The target is an archaeal protein of the PqqD family. The binder, an antibody Fv, is modelled against a largely helical site where a hydrophobic patch lies beside charged and polar side chains, with further contacts on neighbouring loops and a strand.

Target sequence: MDIFPVRRQVEWTILESGFIEITLDKKLSKIEERVARIVGAPMFVRRPMDEMNSALWLLMDGTRNVREIIEEMDAQFDETISPVDERVSNSIAMFVEIGLVSLTAMKDDYDWDIGPSVI

Starting design: VH: QVQLVQSGAEVKKPGASVKVSCKGSGISFILLFIHWVRQAPGQRLEWIGEILPVIDLTKYNQKFKGRVTLTVDISASTAYMELSSLRSEDTAVYYCARQSANFLQRLAIWGQGTLVTVSS VL: DVVMTQSPLSLPVTPGEPASISCRSSQSLLHYNGNNYLNWYLQKPGQSPQLLIYGASNRFSGVPDRFSGSGSGTDFTLKISRVEAEDVGVYYCMQYLQLPLTFGQGTKVEIK

Folding the sequences together gives this model.
């Protein structure tokens, strides 16, 4: 079975370090949202990624199945992420569980912008 | 929440085979390793093997290689462990367990266990 | 195979008192990523094992703060600051740095 992870439409940038930073909306209730507006609190949070997850994030563009992603991560990180199949599959699962990545059954099966934020 | 539900107890004769099922849920079921562990009466827990459904990758404890087969039916969200050439010392409770997306949380979620009794 | 050795194997305790369980591995469990690949489980009577501590020192979700783990490399300790009646059962350490995954013998904690 071929499964193609693809980034969902989220705001993200490439930091000067080369690592990825994602901007997420806070999950506020209607009451919490109104309070945040009154006091001027931010309604989003920025999450930088480490080197391994940054590389993985870029590979999840809908063109690679999970096996191909594991092979590329193994080639790029060698022994530093051993065992690679476990580390990569767990990270993909985490991204899916928190709603940042979708799984598709076909290559390029998405209709949203997956690129970094540019202004 | 996530649960793992196993098939019922089995009584087998020596030389037979047994197949235990472990039903999970959710899309992350296919992305996370499913482990099998057994516990004979009064003994420590013993790891049997693991399967990563998304790429059908299996790894076995050498002690069981040749007698154990791990499989998954992804459409049914069900993992299976088949143990052949049963012996009386295979009498144990057999557990399935899943790790979470946090890779340090190995064997985080456990099935209820399946008693397999091998008696002549 | 990595051999995991627990002590004591039987630990009768008085409720409200502290308890300590030792786990030793035949090889270092410290990965060069800085994590110790050692978890602790509790198996209550008639139940499946449940995860208590992961990565030697991190409490799993829902685990009371009276449980704590410490240690690195080959020597690890699980502590219960004040034992409660619901804490009875068999405690296992498990290493997952190498396959096969291996467990300690278990430490049976019971109220005396």
């Amino acid at each position: 079975m071929d499964i193609f992870p693809v980034r969902r439409q989220v705001e993200w940038t490439i930091l000067e370090s080369g690592f990825i930073e994602i901007t997420l909306d806070k999950k506020l209730s209607k009451i919490e949202e109104r309070v945040a507006r009154i006091v001027g609190a931010p309604m989003f949070v920025r999450r930088p990624m480490d080197e391994m997850n940054s590389a993985l994030w870029l590979l999840m563009d809908g063109t690679r199945n999970v096996r191909e992603i594991i092979e590329e991560m193994d080639a790029q990180f060698d022994e530093t992420i051993s065992p690679v199949d476990e580390r990569v599959s767990n990270s993909i699962a985490m991204f899916v569980e928190i709603g940042l990545v979708s799984l598709t059954a076909m290559k390029d099966d998405y209709d949203w912008d997956i690129g970094p934020s540019v202004i | 929440q996530v649960q793992l539900v196993q098939s019922g107890a089995e009584v087998k004769k020596p030389g037979a085979s047994v197949k235990v099922s472990c039903k999970g849920s959710g899309i992350s079921f296919i992305l996370l390793f499913i482990h099998w562990v057994r516990q004979a009466p009064g003994q420590r827990l013993e790891w049997i093997g693991e399967i990563l459904p998304v790429i059908d990758l299996t790894k076995y404890n050498q002690k069981f290689k040749g007698r154990v087969t791990l499989t998954v039916d992804i459409s049914a969200s069900t993992a299976y462990m088949e143990l052949s050439s049963l012996r009386s010392e295979d009498t144990a409770v057999y557990y399935c367990a899943r790790q979470s997306a946090n890779f340090l949380q190995r064997l985080a979620i456990w099935g209820q266990g399946t008693l397999v009794t091998v008696s002549s | 195979d990595v051999v995991m050795t627990q002590s004591p194997l039987s630990l009768p305790v008085t409720p409200g008192e502290p308890a300590s369980i030792s786990c030793r591995s035949s090889q270092s469990l410290l990965h060069y990523n800085g994590n110790n690949y050692l978890n602790w489980y509790l198996q209550k009577p008639g139940q499946s094992p449940q995860l208590l501590i992961y990565g030697a020192s991190n409490r799993f979700s829902g685990v009371p703060d009276r449980f704590s783990g410490s240690g690195s490399g080959t020597d690890f300790t699980l502590k219960i600051s004040r034992v409660e009646a619901e804490d009875v059962g068999v405690y296992y350490c498990m290493q997952y740095l190498q396959l096969p995954l291996t467990f300690g013998q278990g430490t049976k904690v019971e109220i005396k």

Every structure and every judgement of binding here is predicted by computation, and none has been measured. Residues are numbered sequentially along each chain, not by an antibody scheme. Binder residues carry the prefix VH or VL, and those without it belong to the target. Each round compares a mutation with the working design, the best variant up to that point.

## Round 1: VH L31V

The mutation VH L31V, in CDR-H1, is expected to give a weaker binder. VH Leu31 rests on a hydrophobic patch formed by Ile92, Ala93 and Leu103. Valine is shorter and may fail to span it, although the variant cannot be placed on the target reliably enough to tell. The leucine stays.

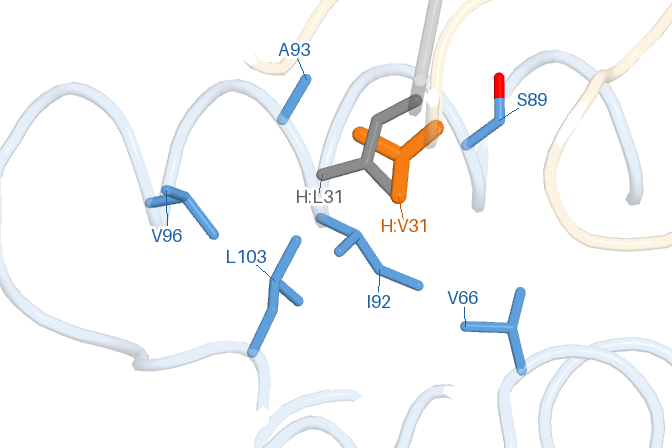
VH L31V is shown with the old side chain in gray, the new one in orange, and target residues, including Ile92, Ala93 and Leu103, in blue. Dashes in these pictures mark polar contacts in a single prediction; the description keeps to bonds found in a majority of the models.

## Round 2: VL Y32D

With VL Y32D in CDR-L1, predicted binding is essentially unchanged. The tyrosine lies against Glu79 and Thr80, whereas aspartate finds no lasting partner. Elsewhere, the backbone of VH Leu31 gains a hydrogen bond to Ser89. Either the ring contributes little or its loss is offset, and the working design remains as it was.

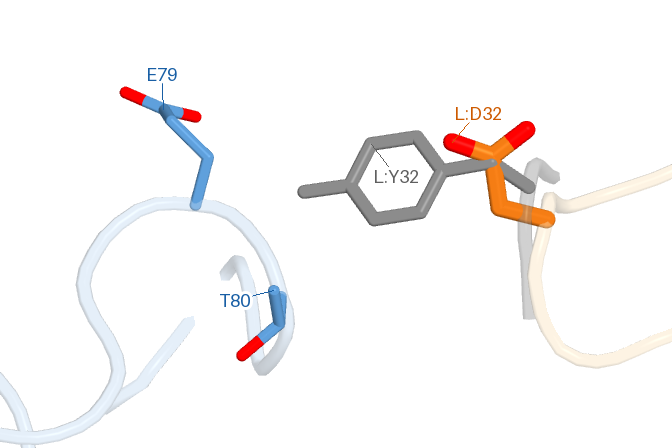
VL Y32D appears beside target Glu79 and Thr80.

## Round 3: VH I30Y

VH I30Y, in CDR-H1, underperforms in silico and is set aside. The isoleucine makes a hydrophobic contact with Ile3, near the target's N-terminus. A bulky ring with a polar tip may fit poorly there, but the variant's position is too uncertain for its contacts to be read.

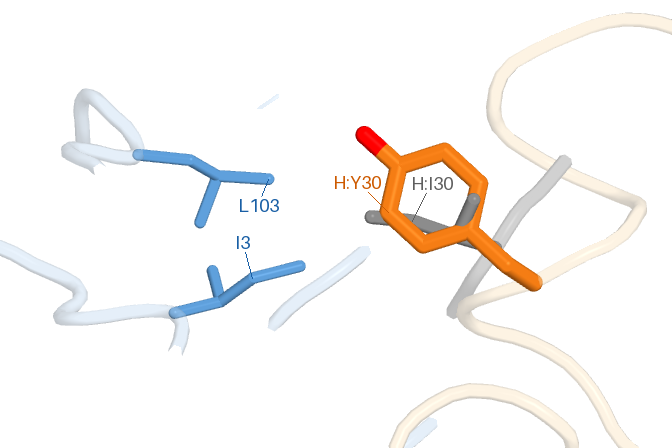
VH I30Y is drawn with target Ile3 and Leu103.

## Round 4: VH L31D

A far weaker binder is expected from VH L31D, and the model offers no dependable arrangement of the complex. In the leucine's place, aspartate would press a carboxylate against Ile92, Ala93 and Leu103. Stripping water from a charge without giving it a partner is costly, which probably explains why the penalty exceeds that of valine. Leucine is retained.

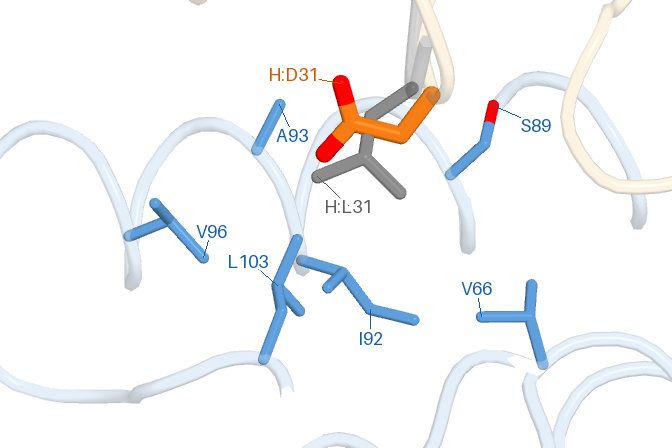
VH L31D is laid onto the earlier design's pose, near target Ile92, Ala93 and Leu103.

## Round 5: VH S28T

The CDR-H1 mutation VH S28T outperforms the working design in silico. Serine touches Glu97 and hydrogen-bonds to it. Threonine preserves that bond and also reaches Ala93 and Val96, while the VH Leu31 backbone again bonds to Ser89. The added methyl group plausibly covers nonpolar surface on the helix without sacrificing the hydroxyl. This variant becomes the working design.

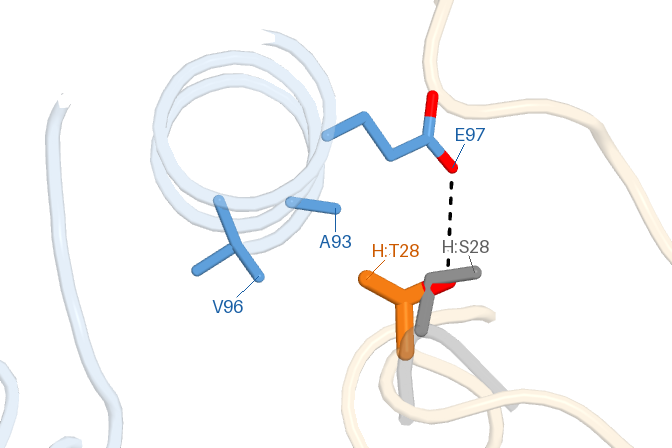
VH S28T is shown with target Ala93, Val96 and Glu97.

## Round 6: VH I55L

In CDR-H2, VH I55L makes no appreciable difference to predicted binding. Isoleucine contacts Val66 and Arg67 and forms a backbone hydrogen bond to the latter. Leucine keeps only the packing against Arg67. The position seems to tolerate a change in branching, but the mutation is not carried forward.

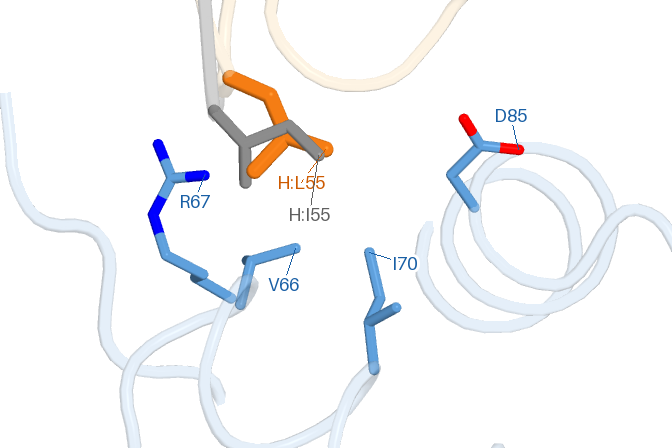
VH I55L is seen among target Val66, Arg67, Ile70 and Asp85.

## Round 7: VH F33V

The variant carrying VH F33V, in CDR-H1, is expected to be a far stronger binder. Both phenylalanine and valine lie against Glu86, and the new contacts arise elsewhere. VH Leu52 meets Asp85, VH Lys59 forms a salt bridge with Glu86, and VH Phe103 reaches Pro83. A reasonable inference is that the large ring holds the surfaces apart, while valine lets the surrounding loops settle closer. The mutation joins VH S28T in the working design.

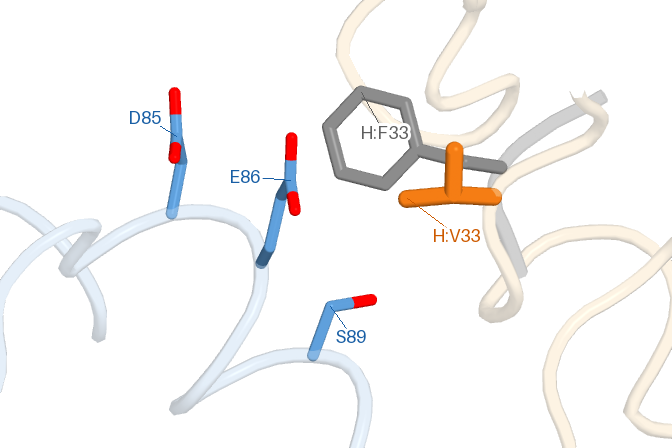
VH F33V is drawn with target Asp85, Glu86 and Ser89.

## Round 8: VH T28M

VH T28M underperforms the new working design in silico. Methionine still covers Ala93, Val96 and Glu97, and VH Ile27 gains contact with Leu103, but the hydrogen bond to Glu97 disappears. Taken together, the side chains tried here suggest that the position rewards a hydroxyl combined with some nonpolar bulk. Threonine supplies both and is kept.

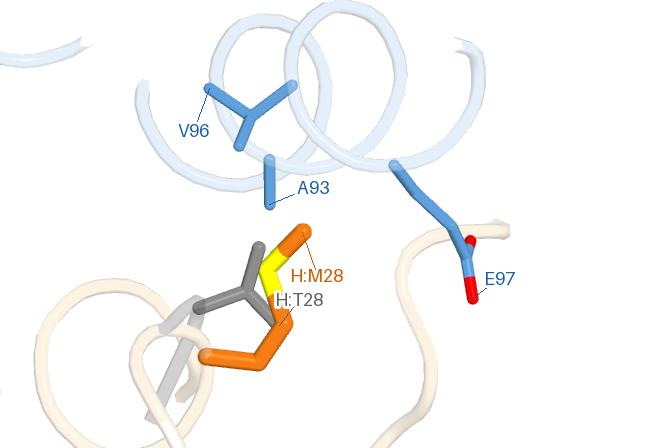
VH T28M appears alongside target Ala93, Val96 and Glu97.

## Round 9: VH L31F

VH L31F is expected to give a much weaker binder. Phenylalanine retains the leucine's contacts with Ile92, Ala93 and Leu103, as well as the backbone bond to Ser89. However, VH Ile30 parts from Ile3, VH Ala101 from Ala93, and VH Phe103 from Pro83. The ring is probably too large for the space and shifts the rest of the interface, so hydrophobicity alone does not seem enough. The working design keeps leucine.

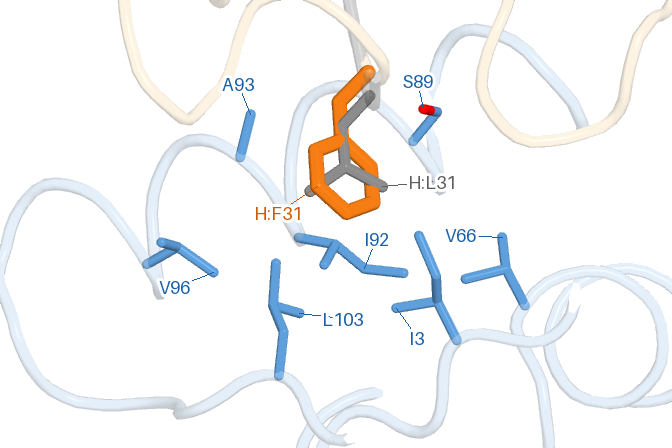
VH L31F is shown with target residues including Ile3, Ser89, Ile92, Ala93 and Leu103.

## Round 10: VL N33D

A stronger binder is expected from VL N33D, in CDR-L1. Asparagine only grazes Arg87, but aspartate, nearly identical in shape, forms a salt bridge with it. New hydrogen bonds also link VL Tyr37 to Arg87 and VL His31 to Ser82. The carboxylate has a complementary charge within reach, and the pairing appears to organize the nearby polar contacts. The mutation enters the working design.

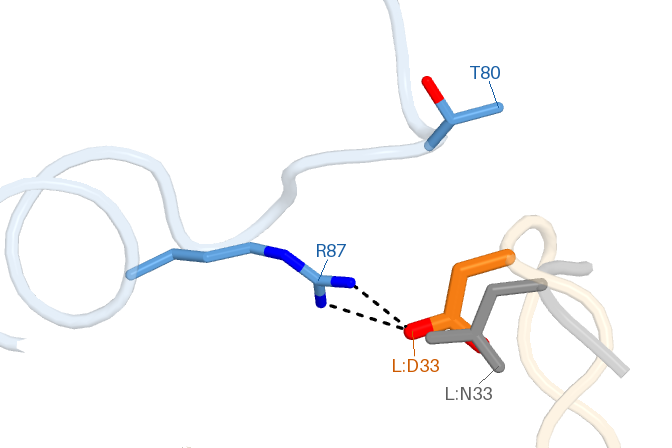
VL N33D is drawn with target Thr80 and Arg87.

## Round 11: VH F103L

In CDR-H3, VH F103L underperforms in silico and is not adopted. The phenylalanine spreads across Pro83, Glu86, Arg87 and Asn90, whereas leucine reaches only Arg87 and Asn90. VL His31 also loses a hydrogen bond to Ser82 and VL Tyr32 leaves Glu79, although VH Ile27 picks up Val96. A broad, flat ring seems better suited to covering this surface.

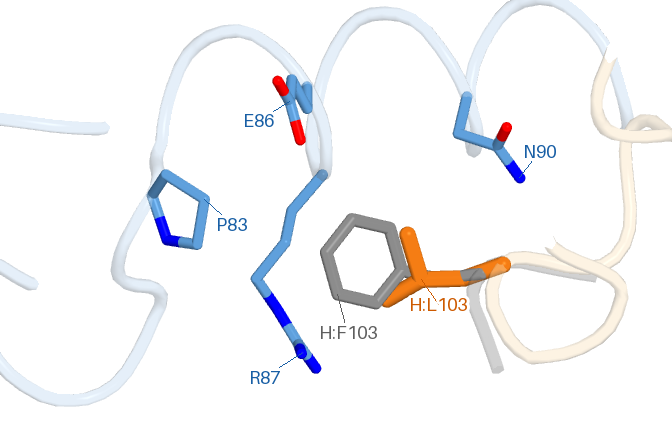
VH F103L is seen with target Pro83, Glu86, Arg87 and Asn90.

## Round 12: VH F103P

At the same position, VH F103P is expected to yield a weaker binder. Of the ring's contacts, only a faint touch on Asn90 remains. The backbones of VH Ser100 and VH Ala101 lose their hydrogen bonds to Asn90, and VL His31 loses a bond to Ser82. Like leucine, proline probably covers too little surface, and its constrained backbone may also reshape the loop. Phenylalanine stays.

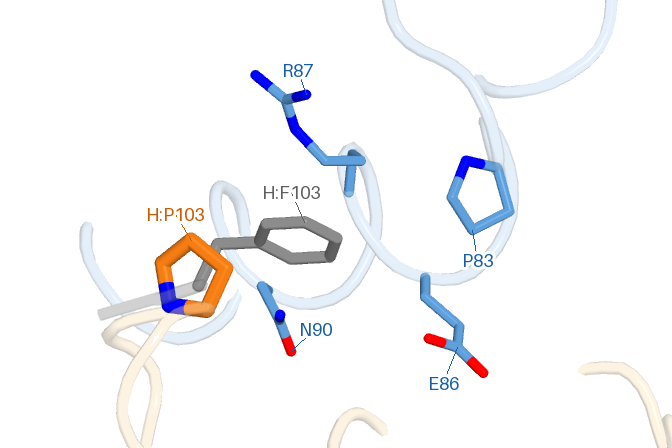
VH F103P is shown near target Pro83, Glu86, Arg87 and Asn90.

## Round 13: VH V54I

The CDR-H2 variant VH V54I is about level with the working design in silico. Either side chain contacts Ile3 and Val66, so the extra carbon finds no new partner. VH Leu52 loses touch with Asp85 and VH Ala101 with Ala93, at no evident net cost. Valine is retained.

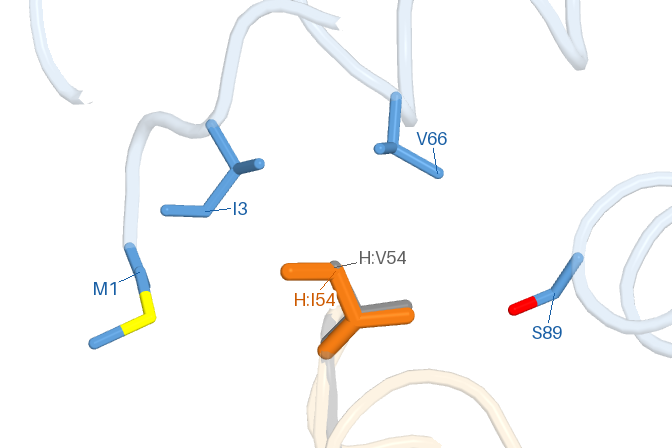
VH V54I appears among target Met1, Ile3, Val66 and Ser89.

## Round 14: VH R98Y

VH R98Y, at the base of CDR-H3, underperforms in silico. Neither arginine nor tyrosine consistently touches the target, so the contacts do not explain the result. The arginine, which may help support the loop's shape, remains in place.

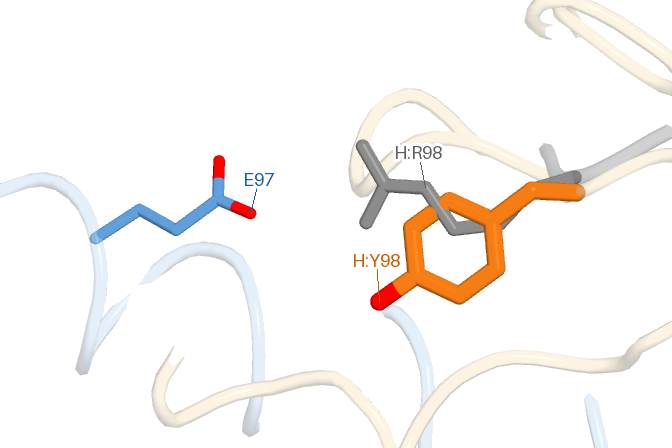
VH R98Y is drawn with target Glu97.

## Round 15: VH L31V

Applied to the current working design, VH L31V is again expected to give a weaker binder. This time its contacts can be read. Valine preserves the backbone bond to Ser89 and the contact with Ala93 but loses Ile92 and Leu103. This supports the inference that the patch calls for leucine's reach, and the mutation is dropped.

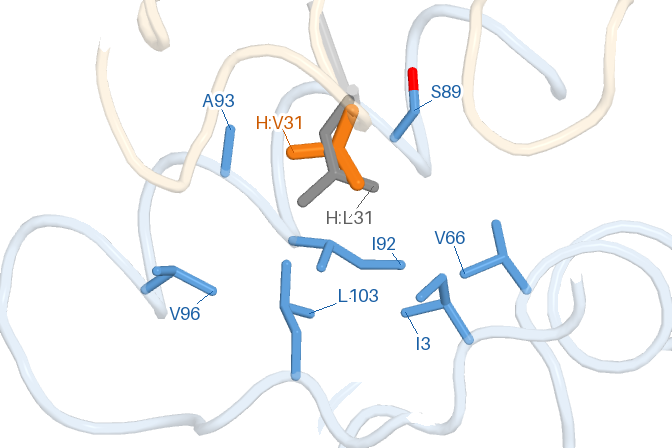
VH L31V is shown with target residues including Ser89, Ile92, Ala93 and Leu103.

## Round 16: VH A101G

Predicted binding holds roughly steady with VH A101G, in CDR-H3. Alanine sits against Ala93 and Met94 and bonds to Asn90 through its backbone. Glycine merely brushes Asn90 and Met94, and the backbone bond from VH Ser100 to Asn90 is lost too. The contacts do not reveal why these losses cost so little. The working design keeps alanine.

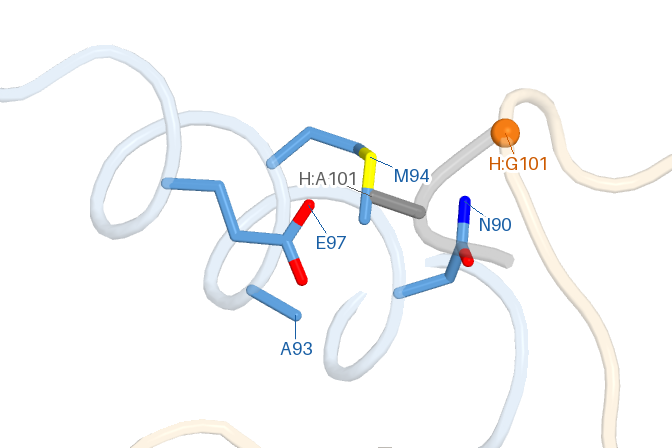
VH A101G is seen beside target Asn90, Ala93, Met94 and Glu97.

## The final design

The best design of the series is the one from round 10, which combines VH S28T, VH F33V and VL N33D. It is expected to be a far stronger binder than the starting design, and its interface is predicted with confidence.

Final design: VH: QVQLVQSGAEVKKPGASVKVSCKGSGITFILLVIHWVRQAPGQRLEWIGEILPVIDLTKYNQKFKGRVTLTVDISASTAYMELSSLRSEDTAVYYCARQSANFLQRLAIWGQGTLVTVSS VL: DVVMTQSPLSLPVTPGEPASISCRSSQSLLHYDGNNYLNWYLQKPGQSPQLLIYGASNRFSGVPDRFSGSGSGTDFTLKISRVEAEDVGVYYCMQYLQLPLTFGQGTKVEIK

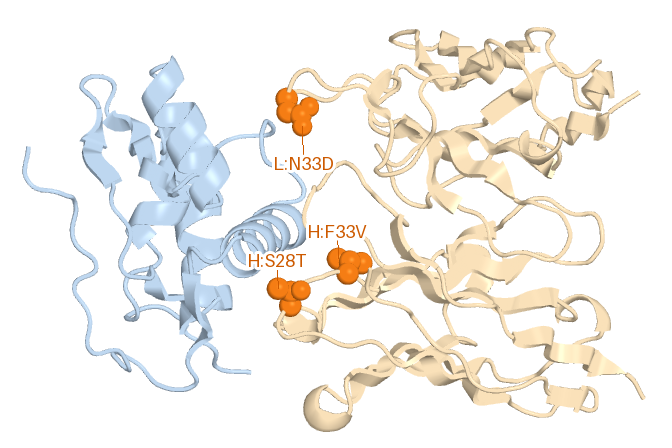
The whole final complex is shown with the target in pale blue, the binder in pale orange, and the side chains that differ from the start as orange spheres.

## What the target wants from a binder

On the hydrophobic side of the site, the predictions favor a close match in size. VH Leu31 suits the patch of Ile92, Ala93 and Leu103 better than the shorter, aromatic or charged alternatives tried. Nearby, VH Thr28 offers a hydroxyl to Glu97 and nonpolar surface to Ala93 and Val96. Aliphatic side chains at VH positions 30, 54 and 55 cover the region around Ile3, Val66 and Arg67, and the latter two tolerate conservative exchanges.

On the polar side, the predictions favor complementary charges, with VL Asp33 facing Arg87, while VH Lys59 and VH Arg106, neither of them varied here, pair with Glu86. They also favor a compact valine at VH position 33 and a broad aromatic ring at VH position 103, spanning the surface from Pro83 to Asn90.

The choices to avoid, by these predictions, are aromatic bulk at VH positions 30, 31 and 33, a charge against the hydrophobic patch, and loss of the hydroxyl at VH position 28 or the aromatic ring at VH position 103. They also disfavor tyrosine in place of VH Arg98, even though that residue has no persistent contact with the target.